# An antibody Fv against a bacterial DUF465 protein

The starting design is an antibody Fv that sits against the helices of a bacterial DUF465 domain-containing protein, mainly through its heavy-chain CDR-H2 and CDR-H3 loops. Every structure and every effect on binding described here is computed, not measured.

Target: MDFLRPDIQDRLTKENFEFKKLLEEHRAADERLNYLRNKIRLSAKETIEEVELKKAKLRAKERIYHIVEEFKGRGQ

Starting design: VH: QVQLVESGGGVVKPGGSLRVSCVVSGFNFTANSMHWVRQAPGKGLEWVSSITMYGANTNYAESVKGRFTISRDNAKNSLYLQMNSLRAEDTAVYYCAREIILGGRILLLDPWGQGTLVTVSS VL: QAVVTQPPSVSGAPGQRVIISCTGSGSNIGGGKPVHWYQQLPGTAPKLLIYGNNKRPSGVPDRFSGSKSGTSASLAITGLQAEDEADYYCQSLDSDDNVVFGGGTKLTVL

Numbering is sequential along each chain. CDR-H2 wraps around target E25, offering hydrogen bonds from heavy-chain T52 and the backbone of residues 53 to 56. CDR-H3 and light-chain L93 and D97 surround target F17. Salt bridges join heavy-chain E99 to target K21 and light-chain D97 to target K20.

Each variant is made from, and compared with, the best design so far, called the parent.

## The loops over target E25 and F17

Variant 1. Heavy-chain G55 and A56 hydrogen-bond to target E25 through their backbones, A56 also lies against target E25 and A29, and I101 touches target F17 and E18. What does heavy-chain G55R+A56W+I101R do?

Prediction: The variant is a much poorer predicted binder, with no reliable placement on the target. Bulky side chains may crowd the turn around E25, or arginine may suit the F17 ring less well than isoleucine.

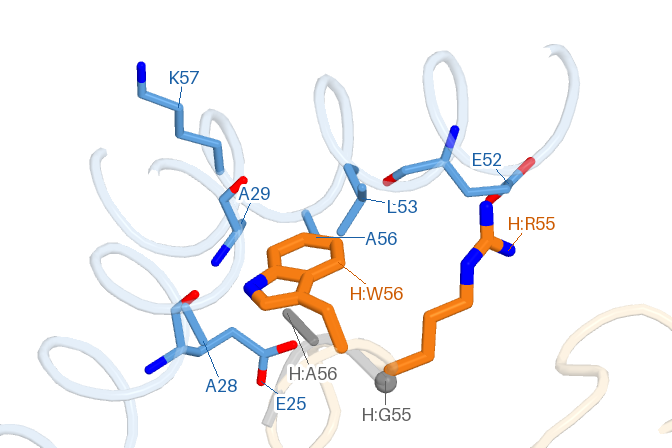
Heavy-chain G55R+A56W laid onto the parent's pose near target E25, A28 and A29, with old side chains gray, new ones orange and target residues blue. Each close-up shows one of several predicted models, with close polar atoms joined by dashes; a bond that most other predictions lack is treated as absent in the text.

Variant 2. Heavy-chain N57 rests on target E24 and A28, while light-chain D97 touches target F17 and pairs with K20. What follows from heavy-chain N57D + light-chain D97N?

Prediction: The modelled interface deteriorates sharply, leaving no trustworthy pose. Both mutations are plausible causes: one puts a negative charge beside target E24, and the other removes the charge that pairs with K20.

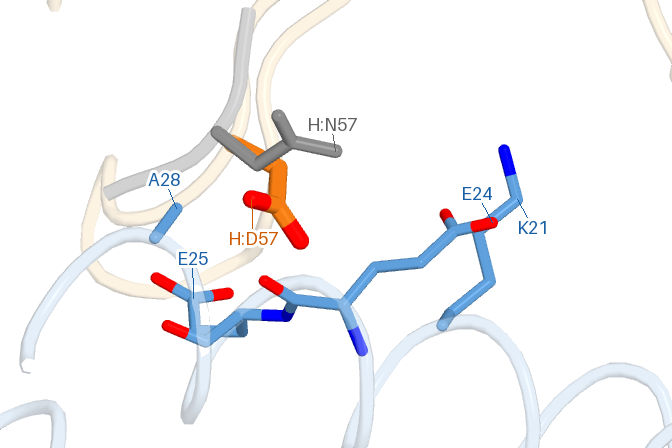
Heavy-chain N57D laid onto the parent's pose near target E24, E25 and A28.

Variant 3. Heavy-chain M53 lies against target K21 and L22, and G104 shares a backbone hydrogen bond with target F17. How does heavy-chain M53F+G104L fare?

Prediction: The modelled interface improves greatly, and this variant becomes the parent. F53 keeps methionine's contacts and reaches target R63, while L104 keeps the backbone bond and adds contact with target N16. Heavy-chain T30 gains a backbone hydrogen bond to target R63, and Y54 now touches target A60. A flat ring plausibly suits the surface formed by leucine and the long stems of lysine and arginine, though neither mutation is tried alone.

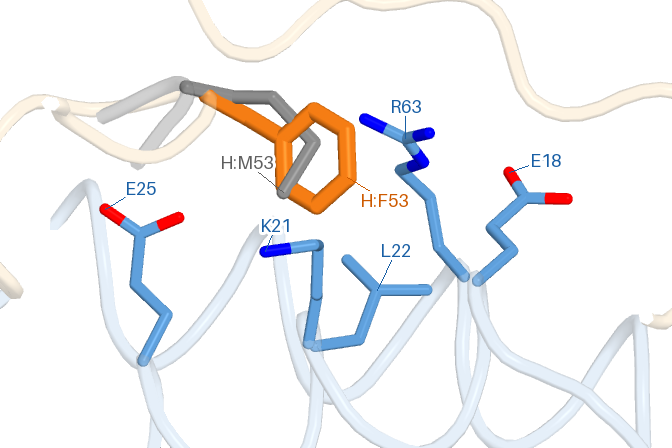
Heavy-chain M53F among target K21, L22, E25 and R63.

Variant 4. Heavy-chain A56 touches target E25 and A29, and L104 meets target N16 and F17. R105 contacts target E15 and F17 and hydrogen-bonds to the K14 backbone. What about heavy-chain A56G+L104M+R105N?

Prediction: The combination is computed to be unfavorable. G56 keeps its bond to E25 and trades packing for a backbone bond with A29. M104 shifts to E15 and loses the F17 bond, N105 only grazes F17, and heavy-chain I101 leaves target E18. A looser CDR-H3 grip probably outweighs the gains, which include heavy-chain N57 touching target E25.

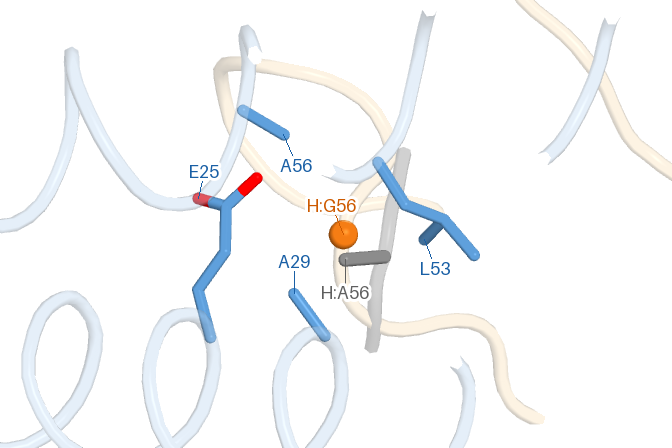
Heavy-chain A56G beside target E25 and A29.

## Along the helix bearing target K21

Variant 5. Heavy-chain T52 hydrogen-bonds to target E25, N57 touches target A28, and R105 meets target K14, E15 and F17. What is the effect of heavy-chain T52Y+N57K+R105V?

Prediction: This is a far poorer predicted binder, and its position is uncertain. Tyrosine may be too long to place its hydroxyl where threonine's meets E25, and valine cannot reproduce arginine's side-chain hydrogen bonding.

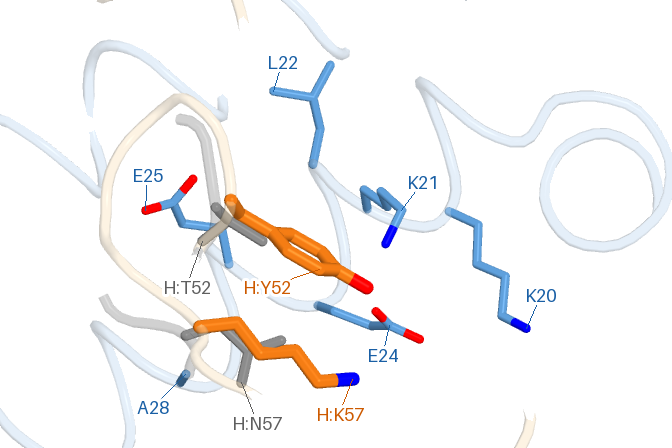
Heavy-chain T52Y+N57K laid onto the parent's pose near target K21, E24, E25 and A28.

Variant 6. Heavy-chain S33 brushes target K21, F53 covers target K21, L22 and R63, and I101 touches target F17 and E18. What does heavy-chain S33G+F53M+I101L do?

Prediction: The modelled interface deteriorates severely, with no dependable pose. Methionine supports a pose in the starting design, so its return seems an incomplete explanation. Glycine's flexibility or leucine's different branching may contribute.

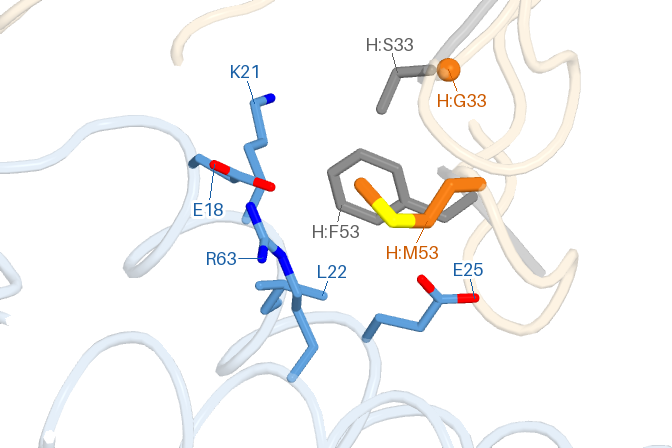
Heavy-chain S33G+F53M near target K21, L22 and R63.

Variant 7. Heavy-chain Y54 touches target E25, A56, R59, A60 and R63, and its hydrogen bonds reach E25 and R63. Heavy-chain A56 sits against target E25 and A29. How does heavy-chain Y54D+A56F compare?

Prediction: The pair is computed to be strongly unfavorable, and no convincing complex emerges. Aspartate gives up the ring's broad surface and brings negative charge near E25, while phenylalanine may not fit where alanine does.

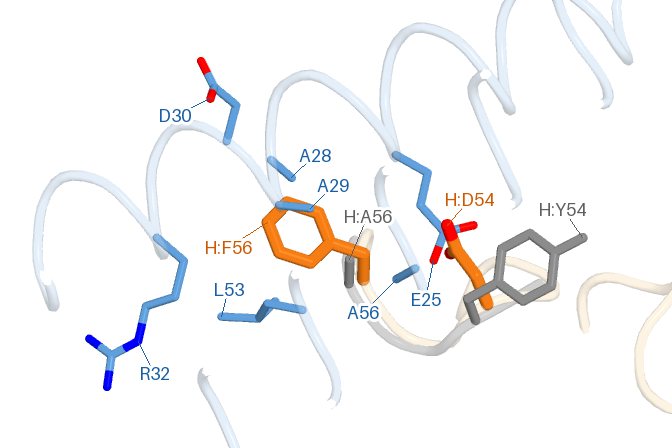
Heavy-chain Y54D+A56F laid onto the parent's pose near target E25, A29, L53 and A56.

Variant 8. The backbone of heavy-chain G55 bonds to target E25. I106 skims target F17, and L107 presses against it. What comes of heavy-chain G55H+I106S+L107F?

Prediction: A much poorer predicted binder results, without a clear pose. The CDR-H2 turn may need glycine's backbone freedom, and the two CDR-H3 mutations could disturb the nonpolar lining around F17.

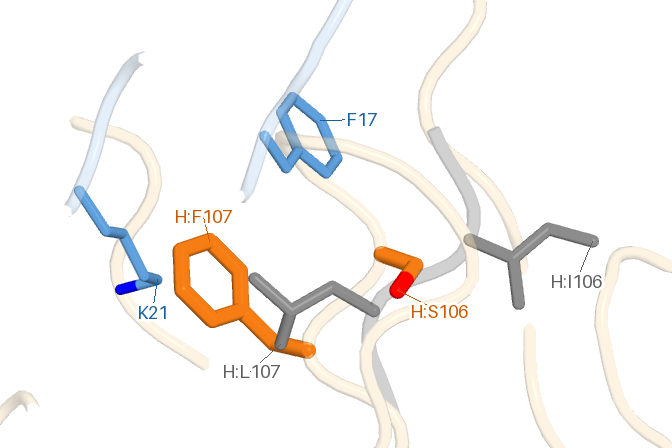
Heavy-chain I106S+L107F laid onto the parent's pose near target F17 and K21.

## Toward the helix bearing target R63

Variant 9. Heavy-chain T30 bonds to target R63 through its backbone, and Y54 spans from target E25 to R63. What happens with heavy-chain T30V+Y54I?

Prediction: The modelled interface deteriorates greatly, and the Fv cannot be placed with confidence. Valine could in principle keep a backbone bond, so suspicion falls more on isoleucine, which lacks tyrosine's reach and hydroxyl.

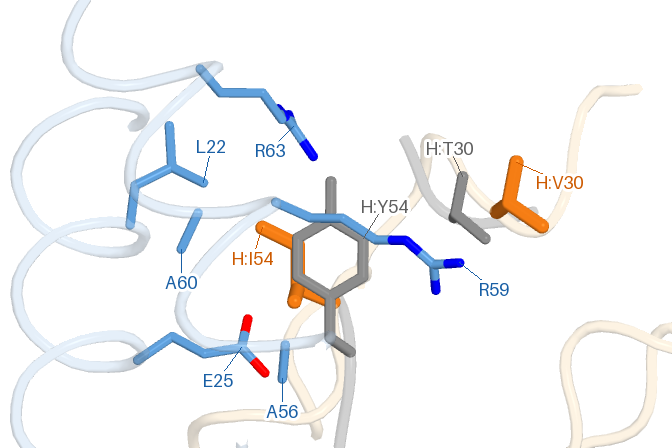
Heavy-chain T30V+Y54I laid onto the parent's pose near target E25, R59 and R63.

Variant 10. Heavy-chain Y54 hydrogen-bonds to target E25 and R63, while L104 and R105 hold the stretch from target K14 to F17. What does heavy-chain Y54F+L104G+R105G give?

Prediction: The set is computed to be highly unfavorable. The Fv adopts a different pose, with F54 against target E52, L53 and A56, G104 making no lasting contact, and G105 just reaching target Y35. Losing the tyrosine hydroxyl and the arginine together may weaken both ends of the site. G104 is an unlikely sole cause, since the starting design has it.

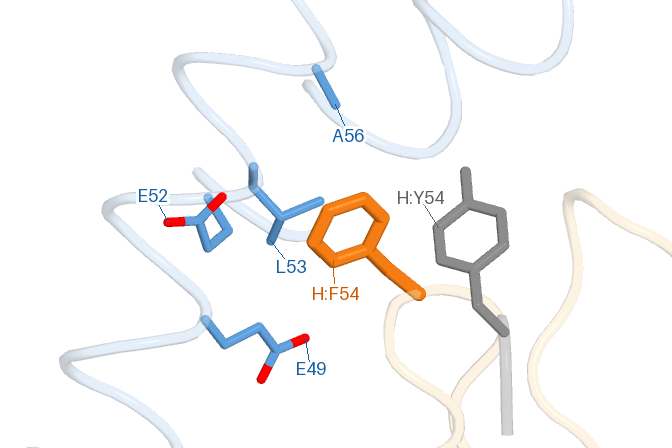
Heavy-chain Y54F near target E52, L53 and A56, with the parent laid onto the new pose.

Variant 11. Heavy-chain S33 lies at the edge of target K21, Y54 bridges the target helices, and I101 meets target F17 and E18. How does heavy-chain S33L+Y54A+I101L perform?

Prediction: The variant is a far poorer predicted binder and has no reliable pose. Alanine would leave most of tyrosine's space empty, although either new leucine could also fit badly.

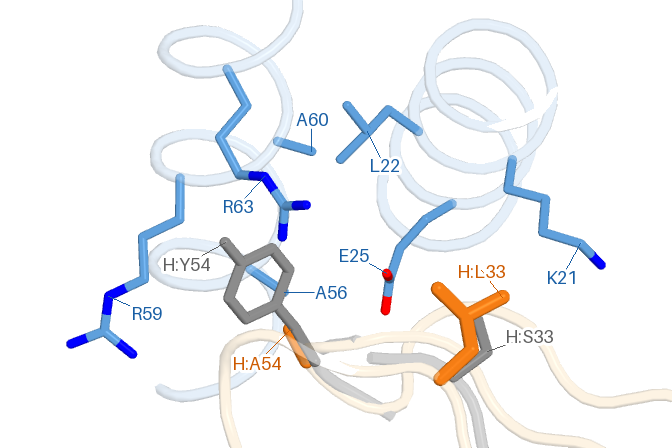
Heavy-chain S33L+Y54A laid onto the parent's pose near target K21, E25, R59 and R63.

## The rim and center of the heavy-chain contact

Variant 12. Heavy-chain N57 touches target A28, L104 meets target N16 and F17, and D110 has no persistent target contact. What is expected of heavy-chain N57Y+L104G+D110N?

Prediction: This is a better predicted binder, and it becomes the parent. Y57 covers target E24 as well as A28, and G104 keeps the backbone bond to F17. Heavy-chain Y54 loses target A60, and R105 loses its bond to target K14. The ring lying along the helix is a plausible source of the gain, but it is not isolated. N110 stays off the target, so contacts explain no effect it may have.

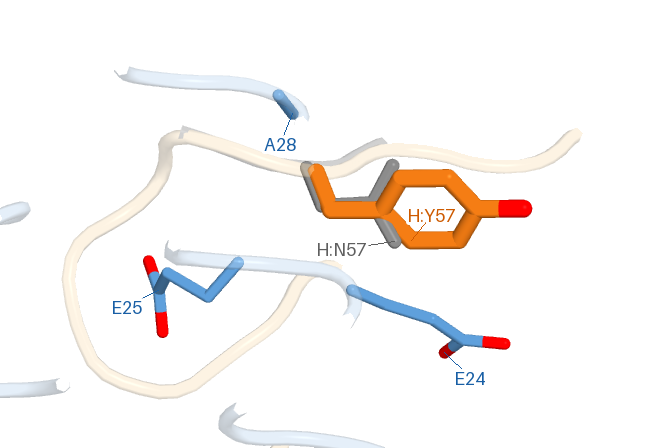
Heavy-chain N57Y beside target E24, E25 and A28.

Variant 13. Heavy-chain A31 grazes target R63. T52 touches target K21 and hydrogen-bonds to E25, and F53 covers target K21, L22 and R63. What does heavy-chain A31F+T52G+F53Y do?

Prediction: The modelled interface deteriorates. F31 still only grazes R63, G52 loses the hydrogen bond to E25, and Y53 keeps K21 and L22 but loses R63. These losses seem to outweigh new contacts from heavy-chain Y54 to target A60 and from Y57 to target E25.

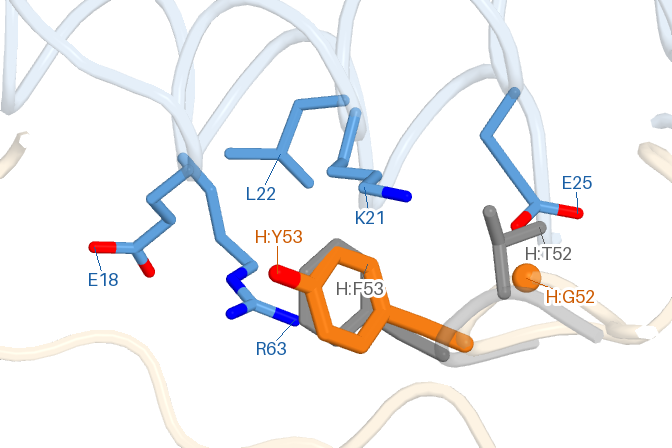
Heavy-chain T52G+F53Y near target K21, L22, E25 and R63.

Variant 14. Heavy-chain F53 rests on target K21, L22 and R63, I101 touches target F17 and E18, and G104 bonds to the F17 backbone. What follows from heavy-chain F53D+I101T+G104H?

Prediction: The change is computed to be very unfavorable, with no credible placement. Aspartate and threonine both remove nonpolar surface. Despite the nearby K21 and R63, a carboxylate probably sits poorly against L22 and near E25.

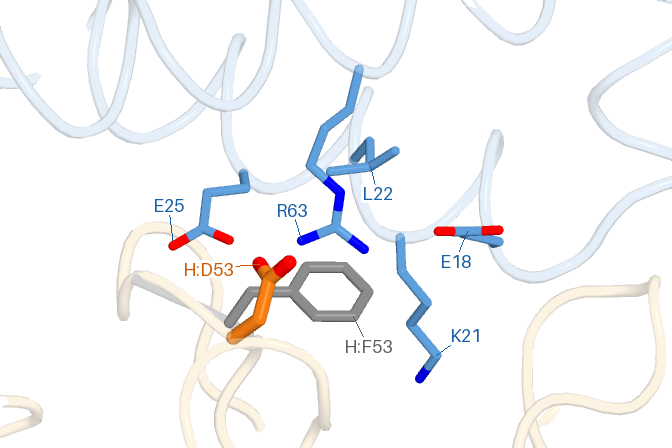
Heavy-chain F53D laid onto the parent's pose near target K21, L22, E25 and R63.

Variant 15. Heavy-chain T52 meets target K21 and E25, and G104 makes its backbone bond with target F17. How does heavy-chain T52N+G104I fare?

Prediction: The modelled interface deteriorates sharply, and the pose is uncertain. Asparagine may miss threonine's hydrogen-bond geometry. Leucine is accommodated at 104, so any problem with isoleucine more likely comes from its branching near the backbone than from its size.

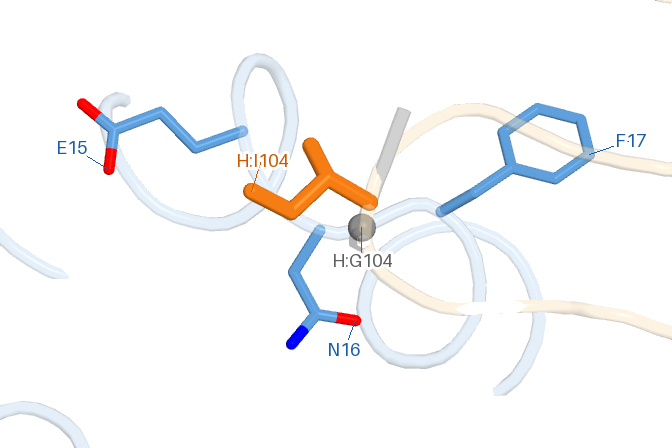
Heavy-chain G104I beside target E15, N16 and F17.

Variant 16. Heavy-chain G55 bonds to target E25 through its backbone, and E99 forms a salt bridge with target K21. What about heavy-chain G55N+E99I?

Prediction: This Fv is a much poorer predicted binder, lacking a dependable pose. Isoleucine cannot balance the charge of K21, and asparagine may strain the turn around E25.

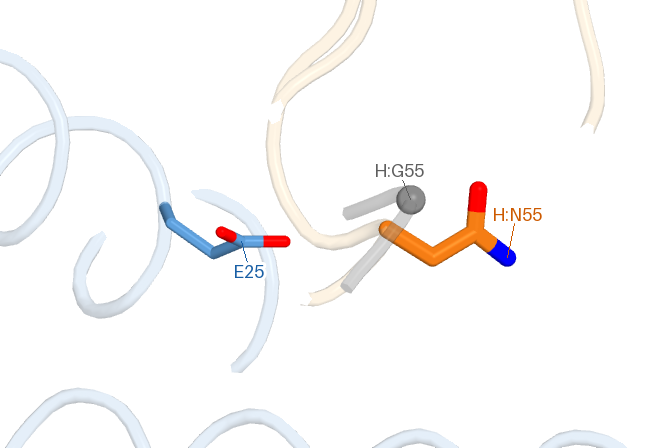
Heavy-chain G55N laid onto the parent's pose beside target E25.

Variant 17. Heavy-chain F53 and Y54 both reach target R63, with Y54 hydrogen-bonding to it, and Y57 covers target E24 and A28. What does heavy-chain F53Q+Y54F+Y57T give?

Prediction: The combination is computed to be strongly unfavorable, and no reliable complex forms. Losing the rings at 53 and 57 and the hydroxyl at 54 probably strips CDR-H2 of much of its hold.

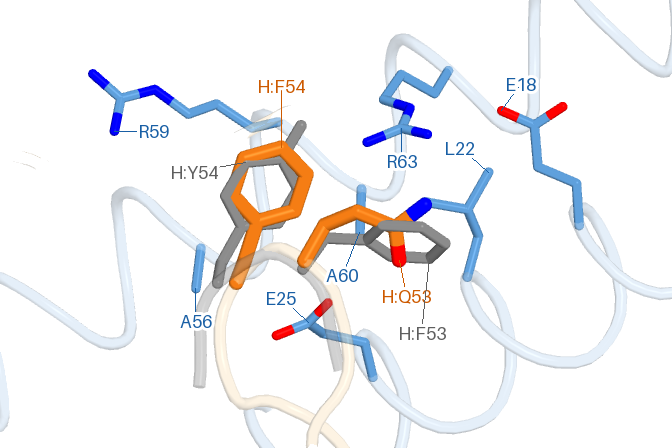
Heavy-chain F53Q+Y54F laid onto the parent's pose near target L22, E25, R59 and R63.

## What the target wants from a binder

The best design is variant 12, a far better predicted binder than the start, with a confidently modelled interface. It carries heavy-chain M53F+N57Y+D110N, with position 104 back to glycine.

Final design: VH: QVQLVESGGGVVKPGGSLRVSCVVSGFNFTANSMHWVRQAPGKGLEWVSSITFYGAYTNYAESVKGRFTISRDNAKNSLYLQMNSLRAEDTAVYYCAREIILGGRILLLNPWGQGTLVTVSS VL: QAVVTQPPSVSGAPGQRVIISCTGSGSNIGGGKPVHWYQQLPGTAPKLLIYGNNKRPSGVPDRFSGSKSGTSASLAITGLQAEDEADYYCQSLDSDDNVVFGGGTKLTVL

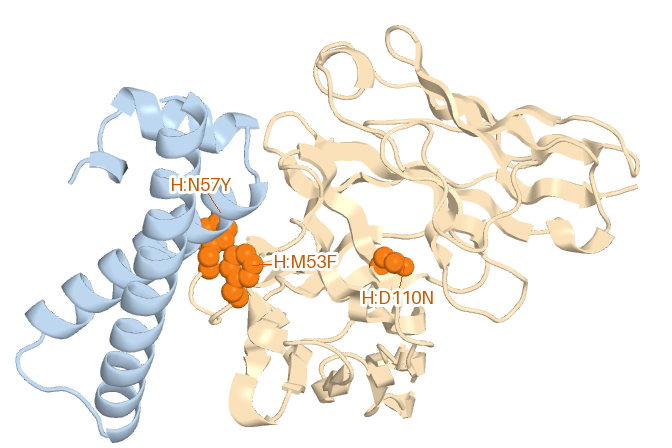
The final complex, with the target pale blue, the binder pale orange and the side chains that differ from the start as orange spheres.

Because every variant combines mutations, the preferences at single positions are inferences. Around target E25, the predictions favor a compact loop rich in hydrogen-bond donors: heavy-chain T52 for its hydroxyl, and small G55 and A56 in the turn. They favor aromatic side chains alongside it, with F53 on target K21, L22 and R63, Y54 reaching target A56, R59 and R63, and Y57 on target E24 and A28.

Around target F17, they favor nonpolar heavy-chain I101 and L107 and light-chain L93, with heavy-chain R105 next to target E15. Either glycine or leucine at heavy-chain 104 preserves the backbone bond to F17. Acidic heavy-chain E99 and light-chain D97 suit target K21 and K20.

The predictions argue against bulk at heavy-chain 52, 55 and 56, aspartate at 53, 54 or 57, replacing Y54 or I101, and removing either salt bridge.